The binder covered an exposed strand edge of a MaoC-like domain-containing protein from Burkholderiaceae, together with the largely hydrophobic face of the helix beside it. All structures and binding effects described here were computed, and nothing was measured.

Target sequence: MDSVRRFATLAGDMNPLHHDEALAESTRFGGLIVSGTHYSALMMGMVATFLSERRAALGLEFEFQFRKAVAAGETVTMAWRIVAIEPSPKLKGDVVRLEGTLCNAAGDVCVIAKSMSLSLPDDAIAAA

Starting binder sequence: MRLRLDKKGLVFEAFKGMTRSEVEALVDRLFSDLSSNPNIRVEIREDDGGTPYVELTSRIKLDA

Predicted structure:
């Protein structure tokens, strides 16, 4: 299944490097590369899924550094680590910060990421 | 809880002084059941100094 082309189209990323195999083969990449929108969305989905299983969670901020292209057909490993959990009386919840990476099969770090989310105790989502 | 970075990677102080079991209980209470997440592996690991940290991993093939 051609998830690379389909996701790029869905995300509105029409860069030919994600779609035109003949053109991509002619570049230094030697073939199609995955849209940054594709794996950044997967990385964001990991955080959202993890933080929302017990309590409501809201994404506040994500940063991505795209350091190396990811070839179509690669198996990647995405990882996040919790780096801080801080109560915020102003936001009426706990601010959770994570730092993450995406690595290709060779172990190269292709993406470095940071995230900030708000985890809401049950009493913080009660109607005002 | 605070993070310090060093030149070899991230140093996690968020759970300093806690046991693995205490961190597991905290994660389960606040965020996610460690045993039931089929798409995201959640593990409690220890750094070189024995301080626990929480790591989420997922592997996926990005088909052409």
């Amino acid at each position: 299944m051609d998830s690379v082309r389909r996701f790029a189209t869905l995300a509105g990323d029409m860069n030919p490097l994600h779609h035109d195999e003949a053109l991509a083969e002619s570049t230094r990449f030697g073939g199609l590369i995955v849209s940054g929108t594709h794996y950044s969305a997967l990385m964001m989905g990991m955080v959202a899924t993890f933080l929302s299983e017990r309590r409501a969670a809201l994404g506040l901020e994500f940063e991505f550094q795209f350091r190396k292209a990811v070839a179509a057909g690669e198996t990647v490993t995405m990882a996040w680590r919790i780096v801080a959990i801080e109560p915020s009386p102003k936001l009426k919840g706990d601010v959770v910060r994570l730092e993450g990476t995406l690595c290709n099969a060779a172990g190269d770090v292709c993406v470095i990421a940071k995230s900030m989310s708000l985890s809401l105790p049950d009493d913080a989502i009660a109607a005002a | 809880m605070r993070l310090r970075l060093d030149k070899k990677g991230l140093v996690f102080e968020a759970f300093k002084g806690m046991t693995r079991s205490e961190v597991e209980a905290l994660v389960d209470r606040l965020f996610s059941d460690l045993s039931s997440n089929p798409n995201i592996r959640v593990e409690i690991r220890e750094d070189d100094g024995g301080t626990p940290y929480v790591e989420l991993t997922s592997r996926i093939k990005l088909d052409a």

In the starting model, the binder's second strand paired with the target backbone from G73 to I82, while its helix and nearby loops lay against target M46, F50, R54 and I85.

## Step 1: L10P/F31I/K61Y

L10P/F31I/K61Y ranked far lower than the starting design, which remained the current lead. The variant could not be placed reliably on the target. Binder L10 and K61 had made little or no contact, whereas F31, on the helix, had nestled among target F50, L51, I82, I85 and V96. Isoleucine may have filled that hollow poorly, though the other edits could also have contributed.

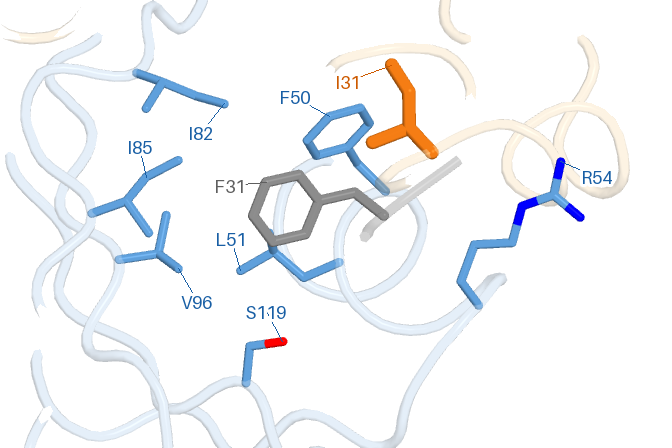
F31I laid onto the earlier pose, with the old side chain gray, the new one orange, and target residues including F50, L51 and V96 blue. In every panel, a dashed line is a polar contact in that particular model; the text goes by what most predictions agree on, which may be fewer bonds.

## Step 2: L10A/R59V

L10A/R59V left predicted binding about the same and was not kept. Binder position 10 still had no lasting contact, and valine rested on target T77 as arginine had, suggesting that this strand position did not need a charge.

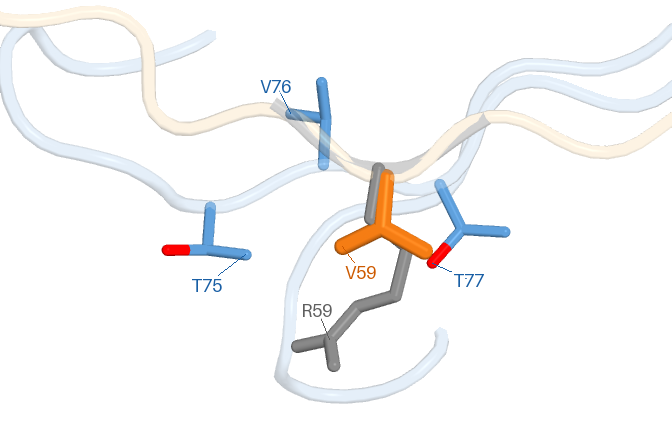
R59V beside target T75, V76 and T77.

## Step 3: D28L/F31P

D28L/F31P was predicted to impair binding and was dropped. Leucine gave up the salt bridge from binder D28 to target R54. Proline still touched target F50 but lost the rest of the hydrophobic hollow and the backbone hydrogen bond to R54. Its small ring, which also tends to disrupt helices, was probably a poor substitute for phenylalanine.

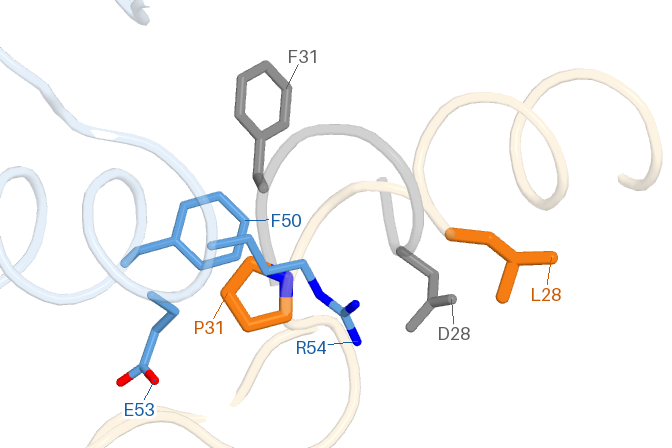
D28L/F31P near target F50, E53 and R54, with the old binder laid onto the new pose.

## Step 4: V11K/A14I/N37F

V11K/A14I/N37F brought a predicted gain and became the current lead. Binder N37 had only grazed target E53, while phenylalanine lay across T49, F50 and E53. Binder I14 met target A84 and I85, where alanine had met V83, and position 11 stayed off the interface. The larger loop residues plausibly buried more nonpolar surface, but neither was tested alone.

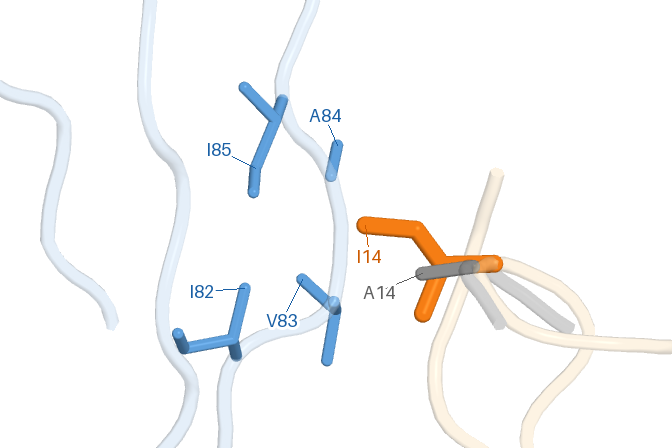
A14I beside target V83, A84 and I85.

## Step 5: Y53E/A64Y

With Y53E/A64Y, the design was predicted to bind more weakly, so the current lead stood. Binder Y53 had leaned on target R81, and glutamate formed no stable contact despite its complementary charge. At the binder's tip, Y64 added a backbone hydrogen bond with target S3 and reached L32 and G73 as well as A72. Either those additions failed to offset the glutamate, or the bulky tip carried its own cost.

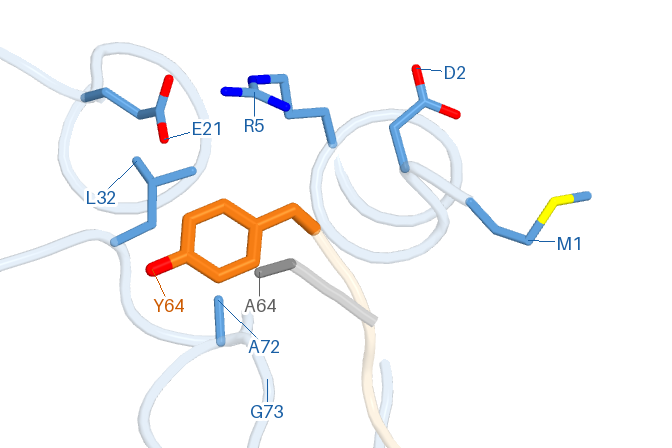
A64Y near target L32, A72 and G73.

## Step 6: I14A/S32A

I14A/S32A ranked level with the current lead and was set aside. Binder A14 lost target I85 but kept A84, and A32 touched target F50 and E53 as serine had. Undoing the isoleucine at no apparent cost hinted that binder F37 had mattered more in step 4, although the two alanine edits could have offset each other.

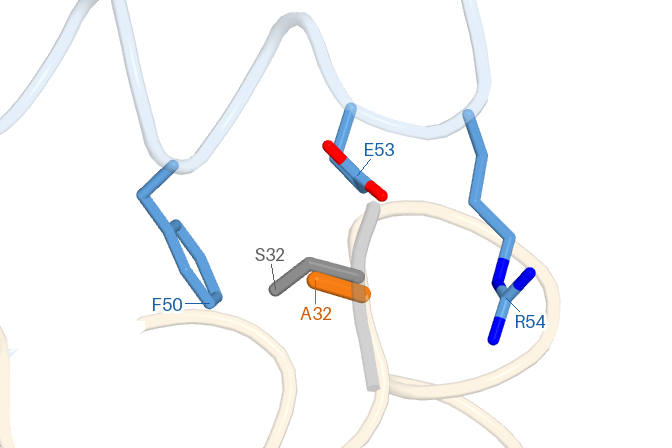
S32A beside target F50, E53 and R54.

## Step 7: L5P/L30M

L5P/L30M was predicted to improve binding, and both edits were carried forward. On the binder helix, L30 had only skimmed the target, whereas methionine settled against target R55 and D94. Its longer, flexible chain may have fitted better along these charged side chains. Binder P5 made no persistent contact, but an effect on loop shape could not be excluded.

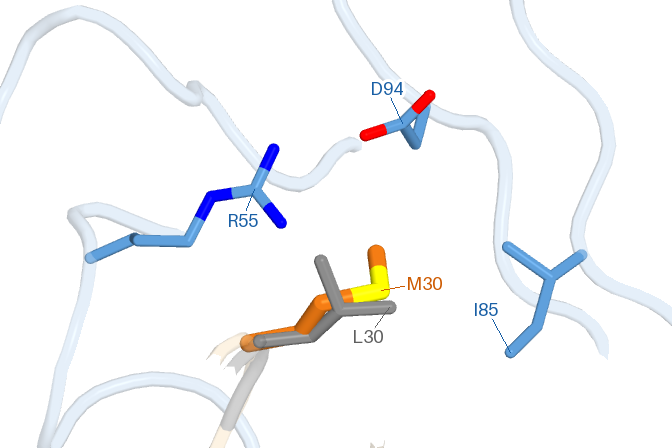
L30M with target R55, I85 and D94.

## Step 8: F15V/F31D/Y53F

F15V/F31D/Y53F produced a large predicted loss and was discarded. No dependable bound arrangement emerged. Binder F15 had touched target I85, and binder Y53 target R81, but the likeliest cause was aspartate replacing F31, since burying a charge in a hydrophobic hollow is costly.

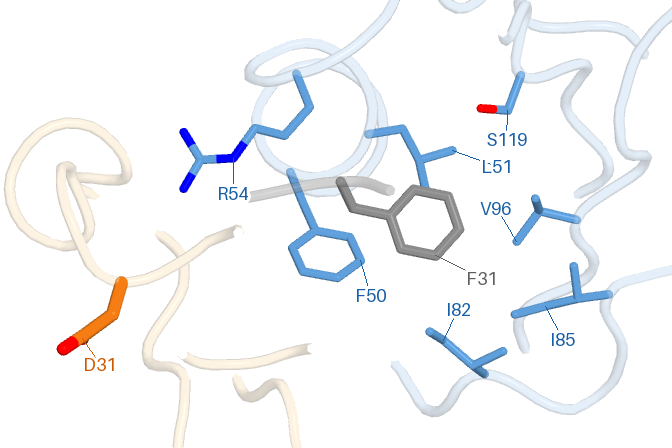
F31D laid onto the earlier pose, among target F50, L51, I85 and V96.

## Step 9: V54E/A64L

V54E/A64L was expected to hurt badly and was not adopted. This variant also lacked a trustworthy placement. Binder V54 had met target I82 through both backbone pairing and side-chain packing. Glutamate is charged and less inclined to form strands, so it may have undermined both. A cost from leucine at the tip, where alanine had touched target A72, also remained possible.

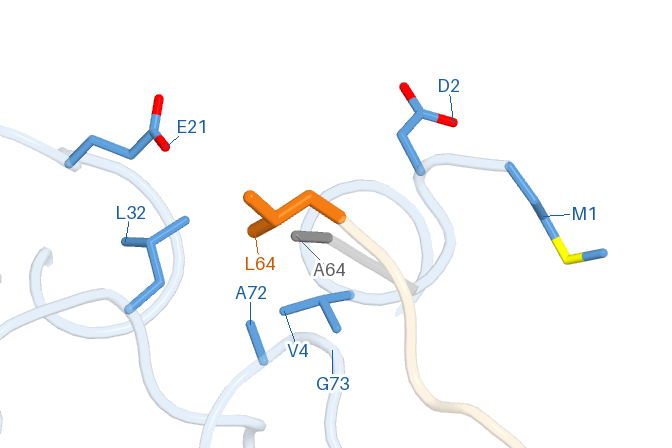
A64L near target V4, L32 and A72.

## Step 10: P5I/R59N/L62Y

P5I/R59N/L62Y ranked much lower, leaving the current lead in place. Binder Y62 kept leucine's contacts with target V34, H38 and V76 and added Y39, L42 and V70, while binder I60 lost its hold on target L42. Binder N59 hydrogen-bonded to target T77, and position 5 remained free. The contacts did not clearly explain the loss, though tyrosine may have crowded its neighbor.

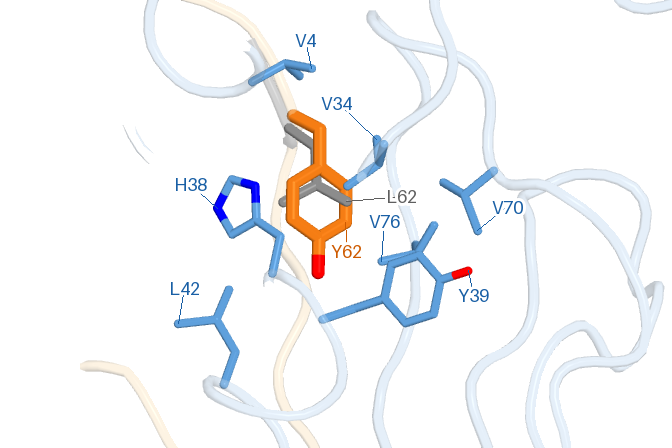
L62Y among target V34, H38, Y39, L42 and V76.

## Step 11: F31V/F37S/T57W

The F31V/F37S/T57W variant was predicted to bind far more weakly and went no further. Binder V31 reached only target F50, and binder S37 merely brushed target T49 and E53. Tryptophan sat on target A79, as threonine had. Shrinking two aromatic side chains together probably left too much of the target helix uncovered.

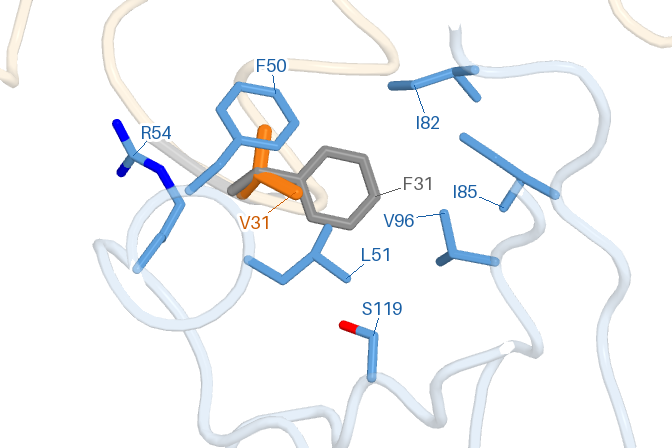
F31V with target F50, L51, I85 and V96.

## Step 12: S32G/S58R

S32G/S58R ranked higher and took over as the current lead. Binder R58 preserved serine's contact with target M46 and its backbone pairing with M78, and also packed against M78, presumably using its long aliphatic stem. Glycine largely withdrew from target E53, and nearby hydrogen bonds to that residue disappeared. Meanwhile binder M30, F37 and P38 gained contacts with target I85, F50 and T49, respectively. A more flexible loop may have settled closer, but either edit could have supplied the gain.

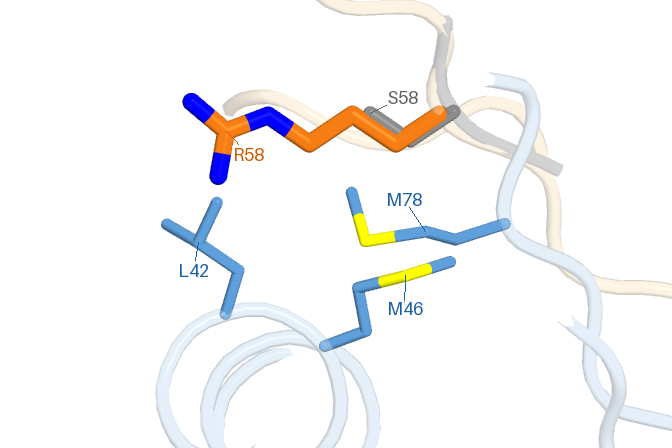
S58R beside target L42, M46 and M78.

## Step 13: L3M/F31E

For L3M/F31E, the predicted loss was large, and neither edit was retained. Binder M3 hardly reached the target. Binder E31 still touched target F50 and L51 but lost I85, V96 and the backbone bond to R54, and binder D28 lost its salt bridge. As in step 8, a carboxylate seemed ill suited to this nonpolar site.

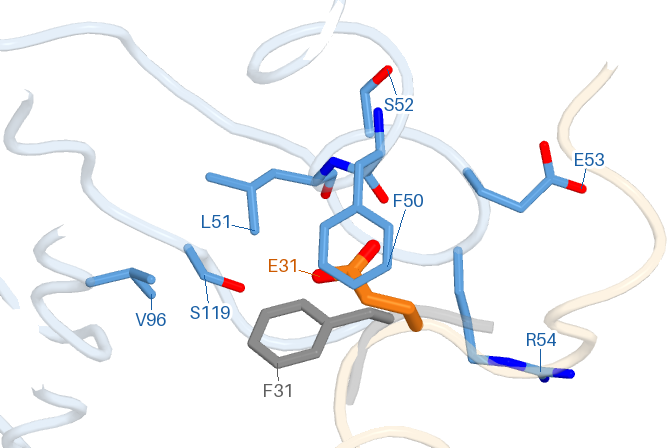
F31E among target F50, L51, R54 and V96.

## Step 14: P5A/F12Y/K61R

P5A/F12Y/K61R made no appreciable difference to the ranking, and the current lead stayed. Binder Y12 lost phenylalanine's contacts with target R81 and V83, while binder R61 hydrogen-bonded to the backbone of target G73, which lysine had simply rested against. Position 5 remained unengaged. These changes were apparently minor or canceled out.

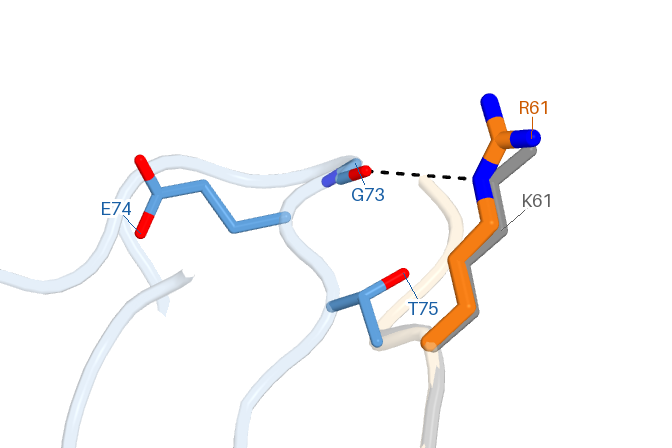
K61R beside target G73, E74 and T75.

## Step 15: P5E/Y53N/A64T

P5E/Y53N/A64T was expected neither to help nor to hurt and was passed over. Binder N53 exchanged tyrosine's packing against target R81 for a hydrogen bond to the I82 backbone, while binder positions 5 and 64 still made little or no contact. The ring at position 53 thus looked replaceable, pointing to the glutamate or the bulky tip as the trouble in step 5.

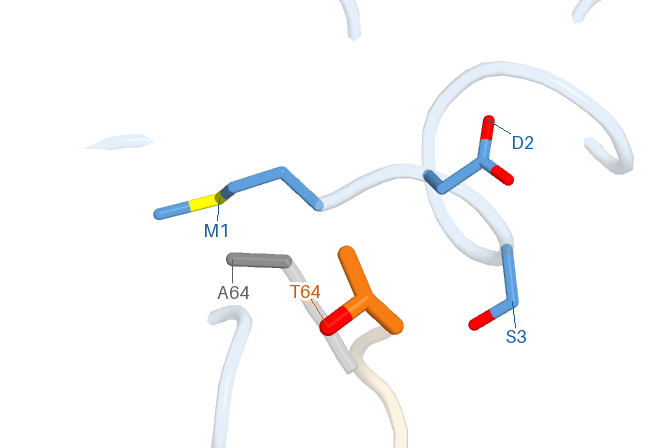
A64T near target M1, D2 and S3, with the old binder laid onto the new pose.

## Step 16: I40V/R58I/L62K

I40V/R58I/L62K was predicted to impair binding severely and was rejected. Binder K62 touched target Y39 but abandoned V34, V76 and the backbone pairing with G73 and E74. Binder V40 no longer reached target F50, and binder I60 lost target L42, whereas isoleucine at 58 kept arginine's contacts. A charge in leucine's hydrophobic seat probably loosened this end of the strand.

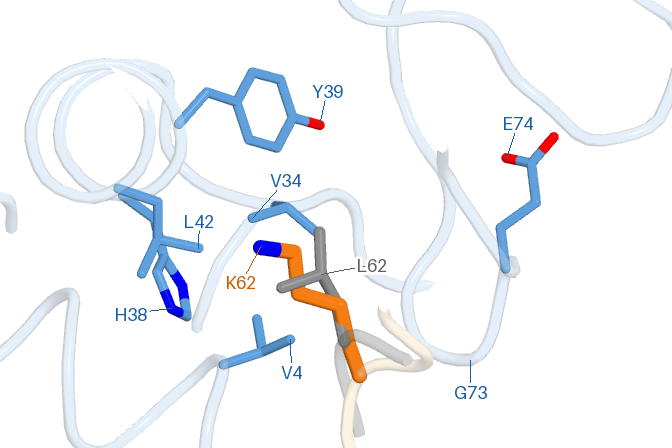
L62K near target V34, Y39, G73 and E74.

## Step 17: F12Y/D28E

After F12Y/D28E, predicted binding was essentially unchanged, so the current lead was retained. Binder Y12 kept target V83 but not R81. Binder E28 lost both the salt bridge and the hydrogen bond to target R54, suggesting that they were dispensable and that proline had been the greater problem in step 3.

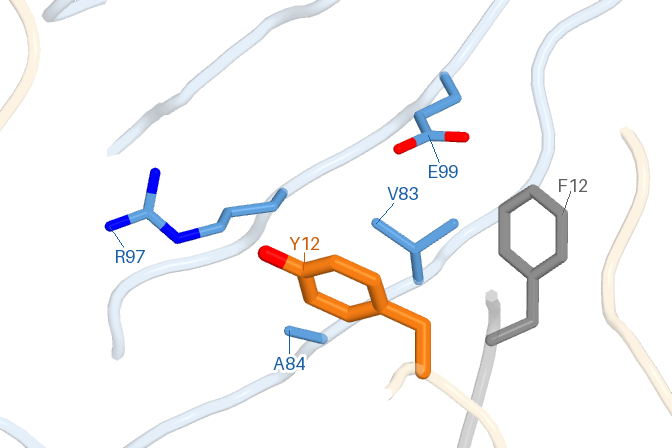
F12Y near target V83, A84, R97 and E99, with the old binder laid onto the new pose.

## The resulting design and the target's preferences

The best design came from step 12 and carried L5P/V11K/A14I/L30M/S32G/N37F/S58R. It ranked far higher than the start, with a confidently predicted interface.

Final binder sequence: MRLRPDKKGLKFEIFKGMTRSEVEALVDRMFGDLSSFPNIRVEIREDDGGTPYVELTRRIKLDA

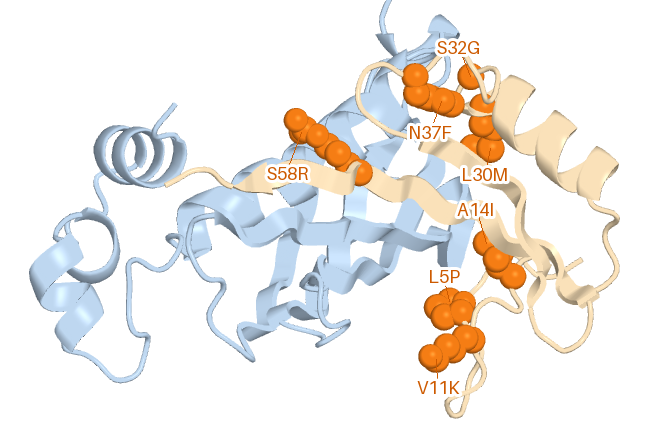
The whole final complex, with the target pale blue, the binder pale orange and the side chains that differ from the start as orange spheres.

The predictions favored a binder strand paired along target G73 to I82, with aliphatic side chains at binder V54, L56, I60 and L62. Beside it, they favored binder F31 in the hollow formed by target F50, L51, I85 and V96. Every variant that replaced this phenylalanine ranked lower, although each carried other edits too.

Predicted gains accompanied more packing around that core: an aromatic ring at binder position 37, methionine at 30, and arginine at 58 together with glycine at 32. Binder positions 12, 14, 28, 53, 59 and 61 each tolerated some change. The predictions argued against smaller side chains at binder position 31, charges at 31, 54 or 62, tyrosine at 62 and, less certainly, bulk at 64. Extra contacts alone were no guarantee of a higher rank.